The target was a DUF551 domain-containing protein from a marine sediment metagenome.

Target sequence: MNECKWISADHLPPNVDYGWSDRVLICQFKPGDLHPMLLLASYNFPSGEWRSAMGIIENVTHWQPLPDYPREEGR

Starting antibody Fv, with each chain numbered sequentially: VH: EVQLVESGGGLVQPGRSLKLSCLASGSTSSIASMKWIRQAPGKGLEWVASIRQSRGSIYYADTVKGRFTISRDNARNTLYLQMTSLRSEDTALYYCAAYESSPDGTPKDFWGPGTVVTVSS VL: EIVLTQSPTTMAASPGEKVTLNCLASSSVFNMTWYQQKSGASPKLWIYGTSNLASGVPNRFSGSGSGTSYSLAISSMEAEDVATYYCLHLDLDGSLTFGAGTKLELK

Structure prediction before any mutation:
């Protein structure tokens, strides 16, 4: 089984466009939480902030790349 | 350093097709995304399409969706723009641009000189 | 979709004058990018992340703004600053939007 590996937010995703990372899956773990919140976000290098469609996301602890999009092939 | 050279522009009639190429050379392994950006004569810059290297994510401007296809041949270091159902509004200088991935987040991009597409009767 | 409105369309400035070029977004954006394009040349990245100068950009240039209102300023106009300046926004969905540009001329 190929499992996605969580990457510590101490290591940032690559800058792919004008100071933005690709959209990635992030793990938000506030102190005292039993379970993280998982959501999609991009890192903005100039501001040092993680952002989603809903705004700034704080307490990002880990992230992982999204998988490749499915492709229609001669299945 | 990355160098980009576009080709494939020309004069075509409305409704016809044209395929643009952009050859990337130099230190191409750190390219994170590539784009087509166009500029009509005497007008401003208009984004057309983008492709990201990491996931192959593809994005199009609304004005070209369904008519244009961006693709990349990594073995040839070449970006393509297949244009179909061309309209007079597509007349422009078409630039190829590449964005280089930087560990510190500093943006660095490279642009070609462009190739002219003229759509006229 | 975000629309970027640049003003003025054209501006003339004498050497040494302060210049301010404006970019208004149709809704709030996180930051702004600026490009310089001289006649007959490909565009060059000029300002990114609202206020950071790209490599080789003179310190007389600055960028500022937040929300919907962003500016590029030149503290003292020089002849080499004659160009068209475009603001650019990268949306989280991967789309890019350019403003229509401001043409800066020498008076």
């Amino acid at each position: 089984m190929n499992e996605c590996k969580w990457i510590s937010a101490d290591h940032l995703p690559p800058n792919v466009d004008y100071g933005w990372s690709d959209r990635v899956l992030i793990c938000q773990f506030k102190p005292g939480d039993l379970h993280p919140m998982l959501l999609l976000a991009s890192y903005n290098f100039p501001s040092g902030e993680w952002r989603s469609a809903m705004g700034i996301i704080e307490n990002v602890t880990h992230w992982q790349p999204l998988p490749d999009y499915p492709r229609e092939e001669g299945r | 350093e990355v160098q980009l050279v576009e080709s494939g522009g020309g004069l075509v009639q409305p409704g016809r097709s044209l395929k643009l190429s952009c050859l990337a050379s130099g230190s191409t392994s750190s390219i994170a995304s590539m784009k087509w950006i166009r500029q009509a004569p005497g007008k401003g810059l208009e984004w057309v399409a983008s492709i990201r290297q990491s996931r192959g994510s593809i994005y199009y401007a609304d004005t070209v969706k369904g008519r244009f296809t961006i693709s990349r041949d990594n073995a040839r270091n070449t970006l393509y723009l297949q244009m179909t159902s061309l309209r007079s509004e597509d007349t422009a200088l078409y630039y190829c641009a590449a964005y280089e991935s930087s560990p510190d987040g500093t943006p660095k991009d490279f642009w070609g000189p462009g190739t002219v597409v003229t759509v006229s009767s | 979709e975000i629309v970027l409105t640049q003003s003025p369309t054209t501006m003339a400035a004498s050497p040494g004058e302060k210049v301010t070029l404006n970019c208004l977004a149709s809704s709030s954006v996180f930051n702004m990018t600026w490009y310089q394009q001289k006649s007959g040349a490909s565009p060059k990245l000029w300002i990114y992340g609202t206020s950071n100068l790209a490599s080789g950009v003179p310190n007389r240039f600055s960028g500022s703004g937040s929300g919907t209102s962003y500016s590029l300023a030149i503290s003292s106009m020089e002849a080499e600053d004659v160009a068209t300046y475009y603001c650019l926004h990268l949306d989280l969905d991967g789309s890019l939007t350019f403003g229509a540009g401001t043409k800066l001329e020498l008076k």

All structures and outcomes described here are computed predictions, and none has been checked by experiment.

The first candidate, heavy-chain S101V in CDR-H3, left predicted affinity essentially unchanged. Neither serine nor valine gave a reliably modelled complex, so the starting design remained the template.

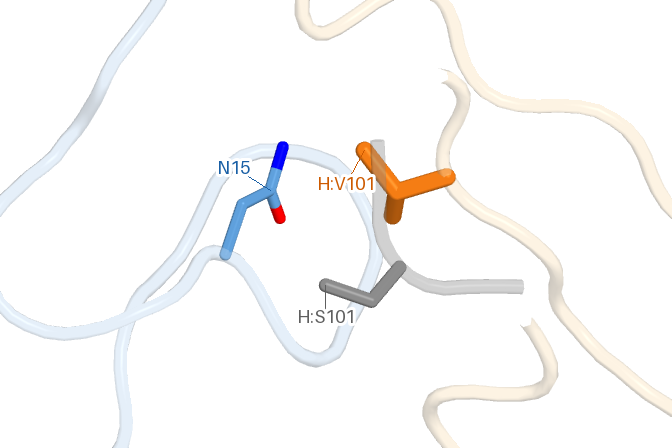
Heavy-chain S101V near target N15, with the old binder overlaid on the new pose (old side chain gray, new orange, target residues blue). Each close-up shows one of several predicted models, with close polar atoms joined by dashes; the discussion ignores those that don't recur across predictions.

Heavy-chain S33G/S54D with light-chain Y48F was predicted to impair binding. Each mutation removed a hydroxyl group, but with no dependable binding mode before or after, contacts could not explain the result.

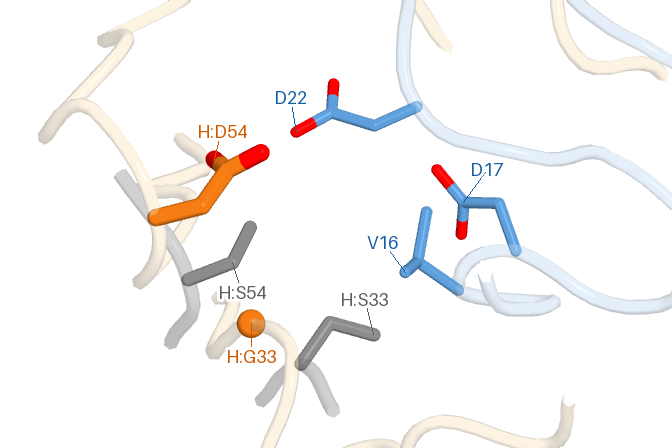
Heavy-chain S33G/S54D with target V16, D17 and D22.

Heavy-chain S101V with light-chain N52I was favored by the calculation and became the template. A defined complex emerged, in which heavy-chain V101 lay against target N15 and light-chain I52, in CDR-L2, against target P46. Isoleucine offers a nonpolar surface suited to a proline ring. Since S101V alone had made no difference, the gain probably came from N52I or from the pairing.

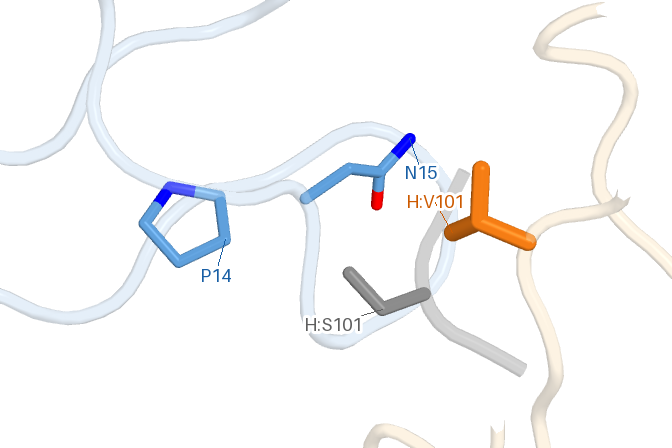
Heavy-chain S101V beside target P14 and N15.

Predicted affinity fell sharply with heavy-chain S33Y and light-chain G49Q/L92P, and the binding mode became uncertain. In the template, heavy-chain S33 hydrogen-bonded to target D17 and the backbone of V16, while light-chain G49 grazed target P46. Light-chain L92 contacted target W20 and S52 and made a backbone hydrogen bond to R23. Larger side chains may have crowded the first two sites, and proline may have distorted CDR-L3.

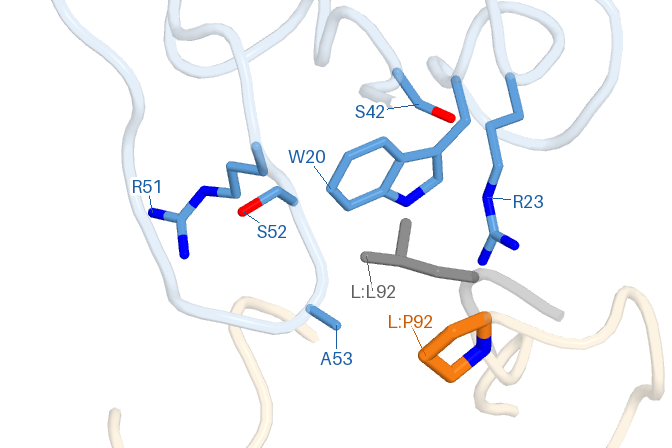
Light-chain L92P overlaid on the earlier pose, near target W20, R23 and S52.

Heavy-chain K35N with light-chain F30L was predicted to bind much more weakly, and no clear complex was obtained. Heavy-chain K35 had formed a salt bridge with target D17 and touched Y18, while light-chain F30 had rested on target W20 and R51. Asparagine lacks lysine's charge and reach, and leucine lacks a flat aromatic face, so either mutation could have been responsible.

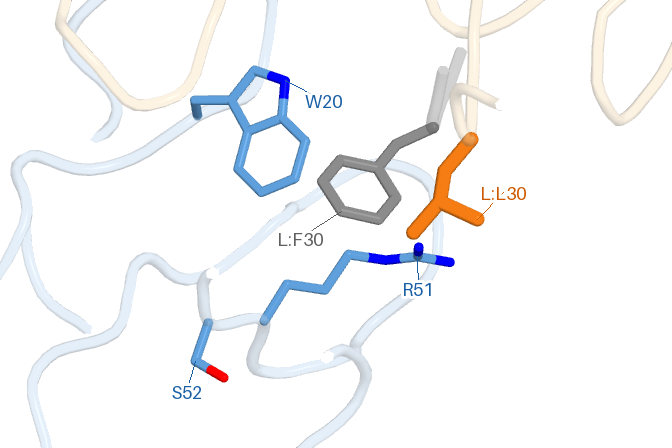
Light-chain F30L overlaid on the earlier pose, with target W20, R51 and S52.

The calculation disfavored heavy-chain Y99V with light-chain L92M. Heavy-chain Y99, in CDR-H3, had lain along target V16, D17 and Y18, hydrogen-bonding to N15 and the backbone of Y18 and G19. Valine could hardly span that loop, and methionine changed the shape presented to target W20. The candidate could not be placed reliably on the target.

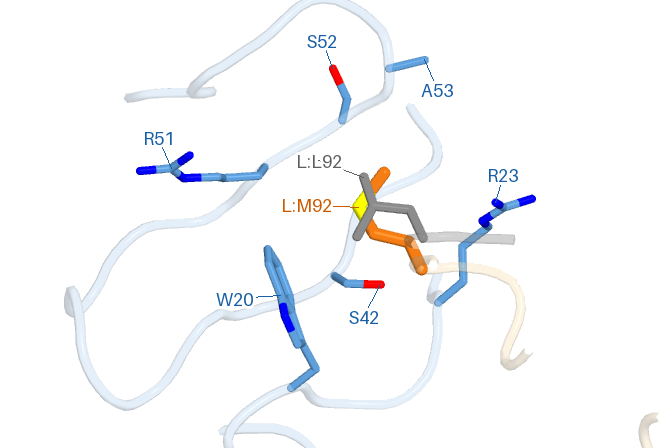
Light-chain L92M among target W20, R23 and S52.

At the same positions, heavy-chain Y99T with light-chain L92V was predicted to impair binding severely, again leaving the complex unresolved. Threonine retained a hydroxyl but had neither tyrosine's ring nor its length, and valine shortened the side chain facing target W20. Both candidates were consistent with a need for tyrosine's reach, although neither isolated it.

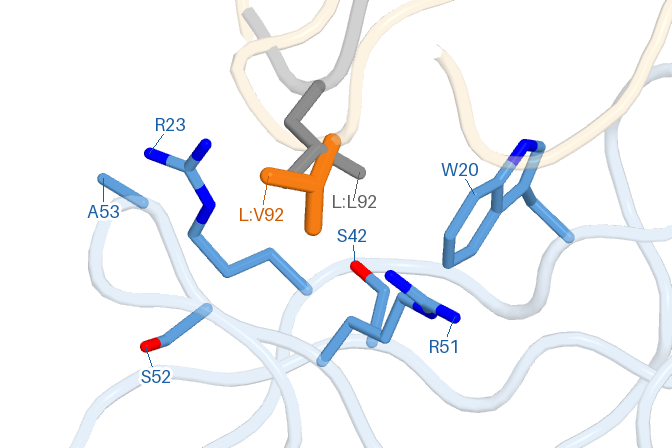
Light-chain L92V with target W20, R23 and S52.

Light-chain N31I/D93R/L96F lowered predicted affinity greatly and gave no trustworthy binding mode. Light-chain N31 had only brushed target W20 and N44, light-chain D93 had been at the edge of target R23, and light-chain L96 had contacted target Y18. Possible costs included a lost polar group, a positive charge near the target's arginine, and excess bulk beside its tyrosine.

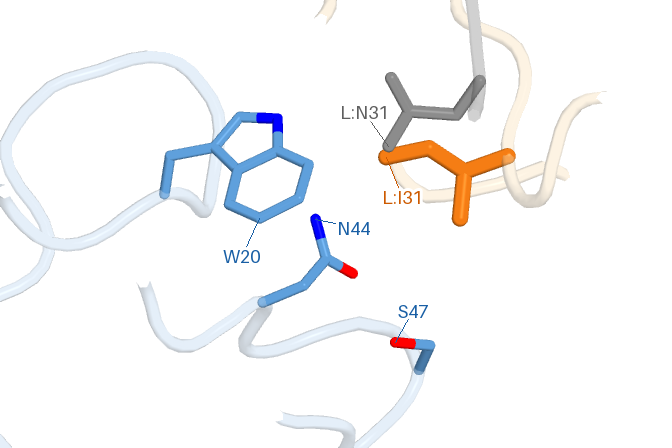
Light-chain N31I near target W20, N44 and S47.

Light-chain L88T, in CDR-L3, was strongly disfavored by the calculation. The leucine had touched target Y18, and with threonine the complex lost definition. A shorter, polar side chain probably fitted this site less well, whether against the target ring or within the antibody itself.

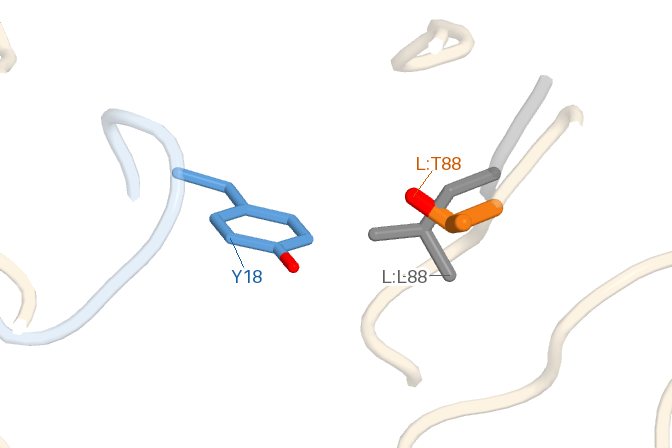
Light-chain L88T beside target Y18.

Light-chain L90I/L92V was predicted to bind more weakly, with no well-defined interface. Light-chain L90 had contacted target D17, Y18 and W20, and light-chain L92 had also covered target W20. Both replacements were hydrophobic but branched closer to the backbone, suggesting that shape mattered as well as nonpolar character.

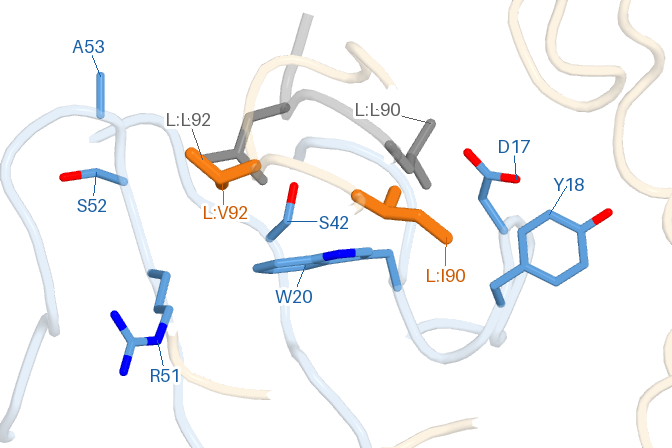
Light-chain L90I/L92V with target D17, Y18, W20 and S52.

Heavy-chain S33T with light-chain L92D/L96Y caused a large fall in predicted affinity, and the placement again became uncertain. Threonine added a methyl group where serine had bonded to target V16 and D17. Aspartate put a charge where leucine had covered target W20, and tyrosine added bulk next to target Y18. Their separate contributions could not be distinguished.

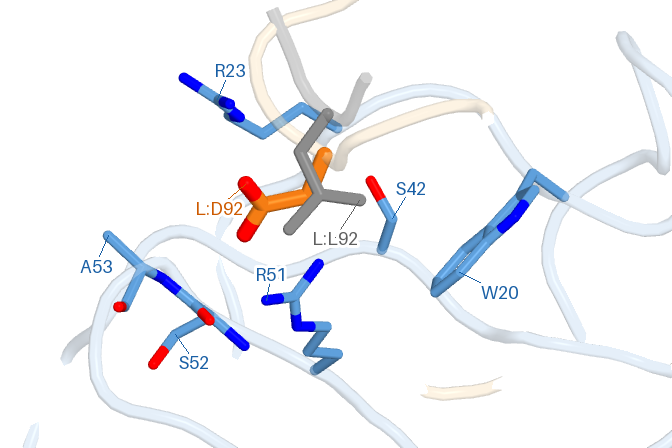
Light-chain L92D near target W20, R23 and R51.

Heavy-chain K35N with light-chain N31L/L90A was predicted to impair binding greatly and yielded no dependable complex. It removed the charge paired with target D17, placed a nonpolar group near target N44, and cut back the leucine that had met target D17, Y18 and W20. Both K35N candidates fared poorly, though each carried other mutations.

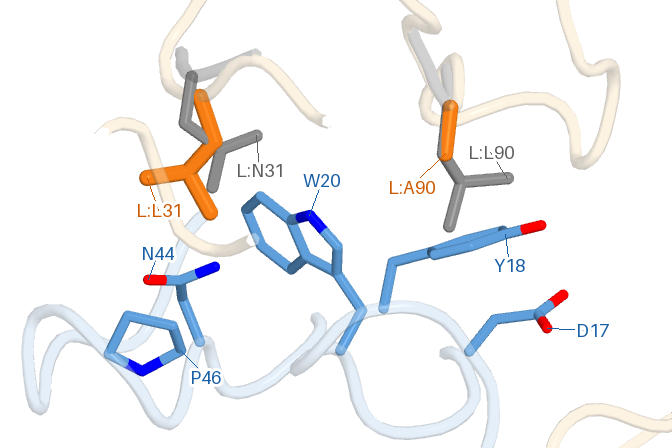
Light-chain N31L/L90A overlaid on the earlier pose, with target D17, Y18, W20 and N44.

Predicted affinity also fell with heavy-chain R52N and light-chain Y48F/L96I, whose binding mode was unclear. Heavy-chain R52, in CDR-H2, had touched target V16 and formed salt bridges with D17 and D22, which neutral asparagine could not reproduce. The light-chain mutations were subtler, removing a hydroxyl near target P46 and reshaping a contact with target Y18.

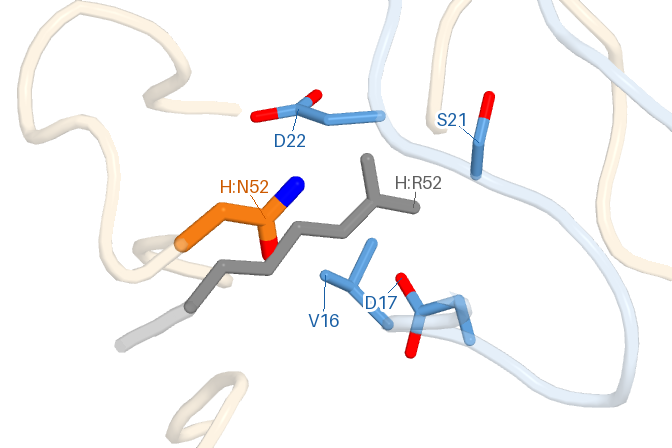
Heavy-chain R52N with target V16, D17 and D22.

Light-chain N31D, in CDR-L1, was predicted to bind much more tightly and became the template. Where asparagine had made only glancing contact, aspartate hydrogen-bonded to target W20 and N44 and pressed against W20. A carboxylate is a strong acceptor for indole and amide NH groups, which probably explained the gain. Isoleucine and leucine, tried here earlier alongside other mutations, could offer no such bonds. The gain came despite the loss of the salt bridge between heavy-chain R52 and target D17.

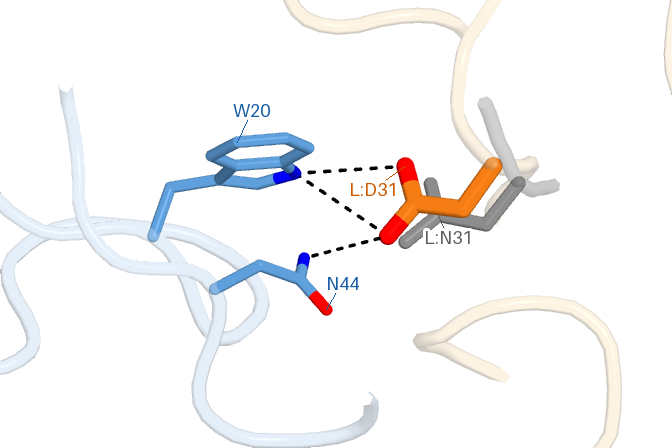
Light-chain N31D with target W20 and N44.

The calculation strongly disfavored light-chain G49M/L88M, although the complex remained defined. Light-chain M49 made fuller contact with target P46 than glycine had, and light-chain M88 still touched target Y18. Heavy-chain R52 regained its salt bridge with target D17, and heavy-chain D109 gained a hydrogen bond to target Y18. However, light-chain D31 lost its hydrogen bond to target W20, light-chain F30 lost contact with the same ring, and heavy-chain Y99 no longer packed against target N15. The methionines may have shifted the interface away from interactions worth more than those gained.

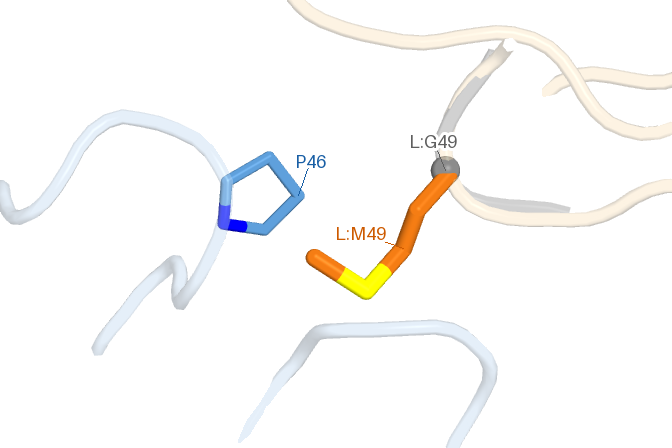
Light-chain G49M near target P46, with the old binder overlaid on the new pose.

Heavy-chain A32Q/D109E with light-chain T33I was predicted to improve binding and was kept. Heavy-chain Q32 preserved the contact with target V16, and light-chain I33 met target Y18 with a more hydrophobic side chain. Heavy-chain D109 had lacked a consistent target contact, whereas the longer glutamate lay against target Y18 and hydrogen-bonded to it, despite approaching the like-charged D17. Light-chain F30 gained contacts with target N44 and S47, while light-chain L88 lost its contact with target Y18 and heavy-chain R55 its contact with target P65. Better enclosure of target Y18 was a plausible cause, but no mutation was tested alone.

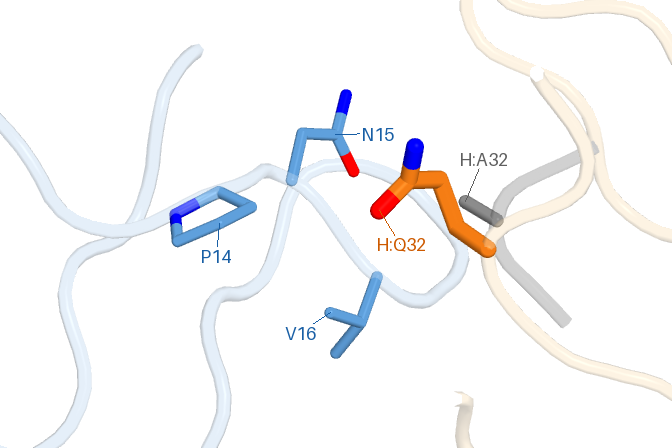
Heavy-chain A32Q beside target P14, N15 and V16.

This candidate was the best overall, carrying heavy-chain A32Q/S101V/D109E and light-chain N31D/T33I/N52I. It was predicted to bind much more tightly than the starting design, with moderate confidence in the modelled interface.

Final sequence: VH: EVQLVESGGGLVQPGRSLKLSCLASGSTSSIQSMKWIRQAPGKGLEWVASIRQSRGSIYYADTVKGRFTISRDNARNTLYLQMTSLRSEDTALYYCAAYEVSPDGTPKEFWGPGTVVTVSS VL: EIVLTQSPTTMAASPGEKVTLNCLASSSVFDMIWYQQKSGASPKLWIYGTSILASGVPNRFSGSGSGTSYSLAISSMEAEDVATYYCLHLDLDGSLTFGAGTKLELK

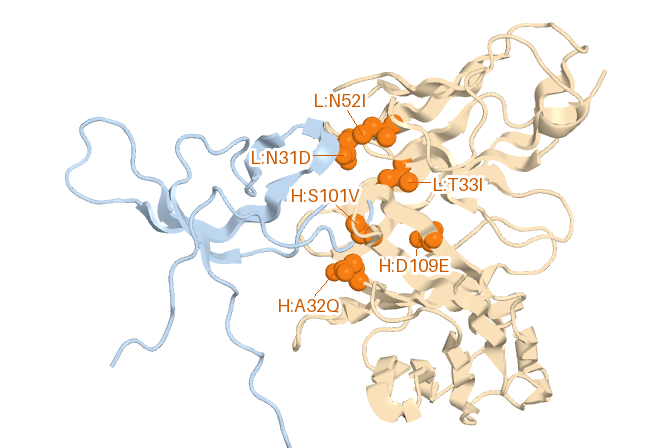
The final complex, with the target pale blue, the binder pale orange and side chains that differ from the start as orange spheres.

The predictions favored a binder that enclosed the target loop from N15 to D22. Target Y18 was surrounded by aliphatic side chains at light-chain I33, L45, L90 and L96, with hydrogen bonds from light-chain Y35 and heavy-chain E109. Target W20 was best served by aromatic and leucine packing from light-chain F30, L90 and L92, together with an acceptor at light-chain D31 that also reached target N44. That aspartate was the best-supported single gain.

On the heavy chain, the favored arrangement paired positive K35 and R52 with target D17 and D22, respectively, supported by small hydroxyl side chains at S33 and S54. The long aromatic Y99 ran along the loop, flanked by heavy-chain V101 at target N15 and Q32 at target V16. Target P46 was covered by light-chain Y48 and I52.

The calculations argued against removing those positive charges, shortening heavy-chain Y99, enlarging heavy-chain S33 or light-chain G49, and replacing the CDR-L3 leucines, even conservatively. Apart from light-chain L88T, these warnings rested on combined mutations. Added contacts elsewhere were not favored when they came at the expense of those with target W20.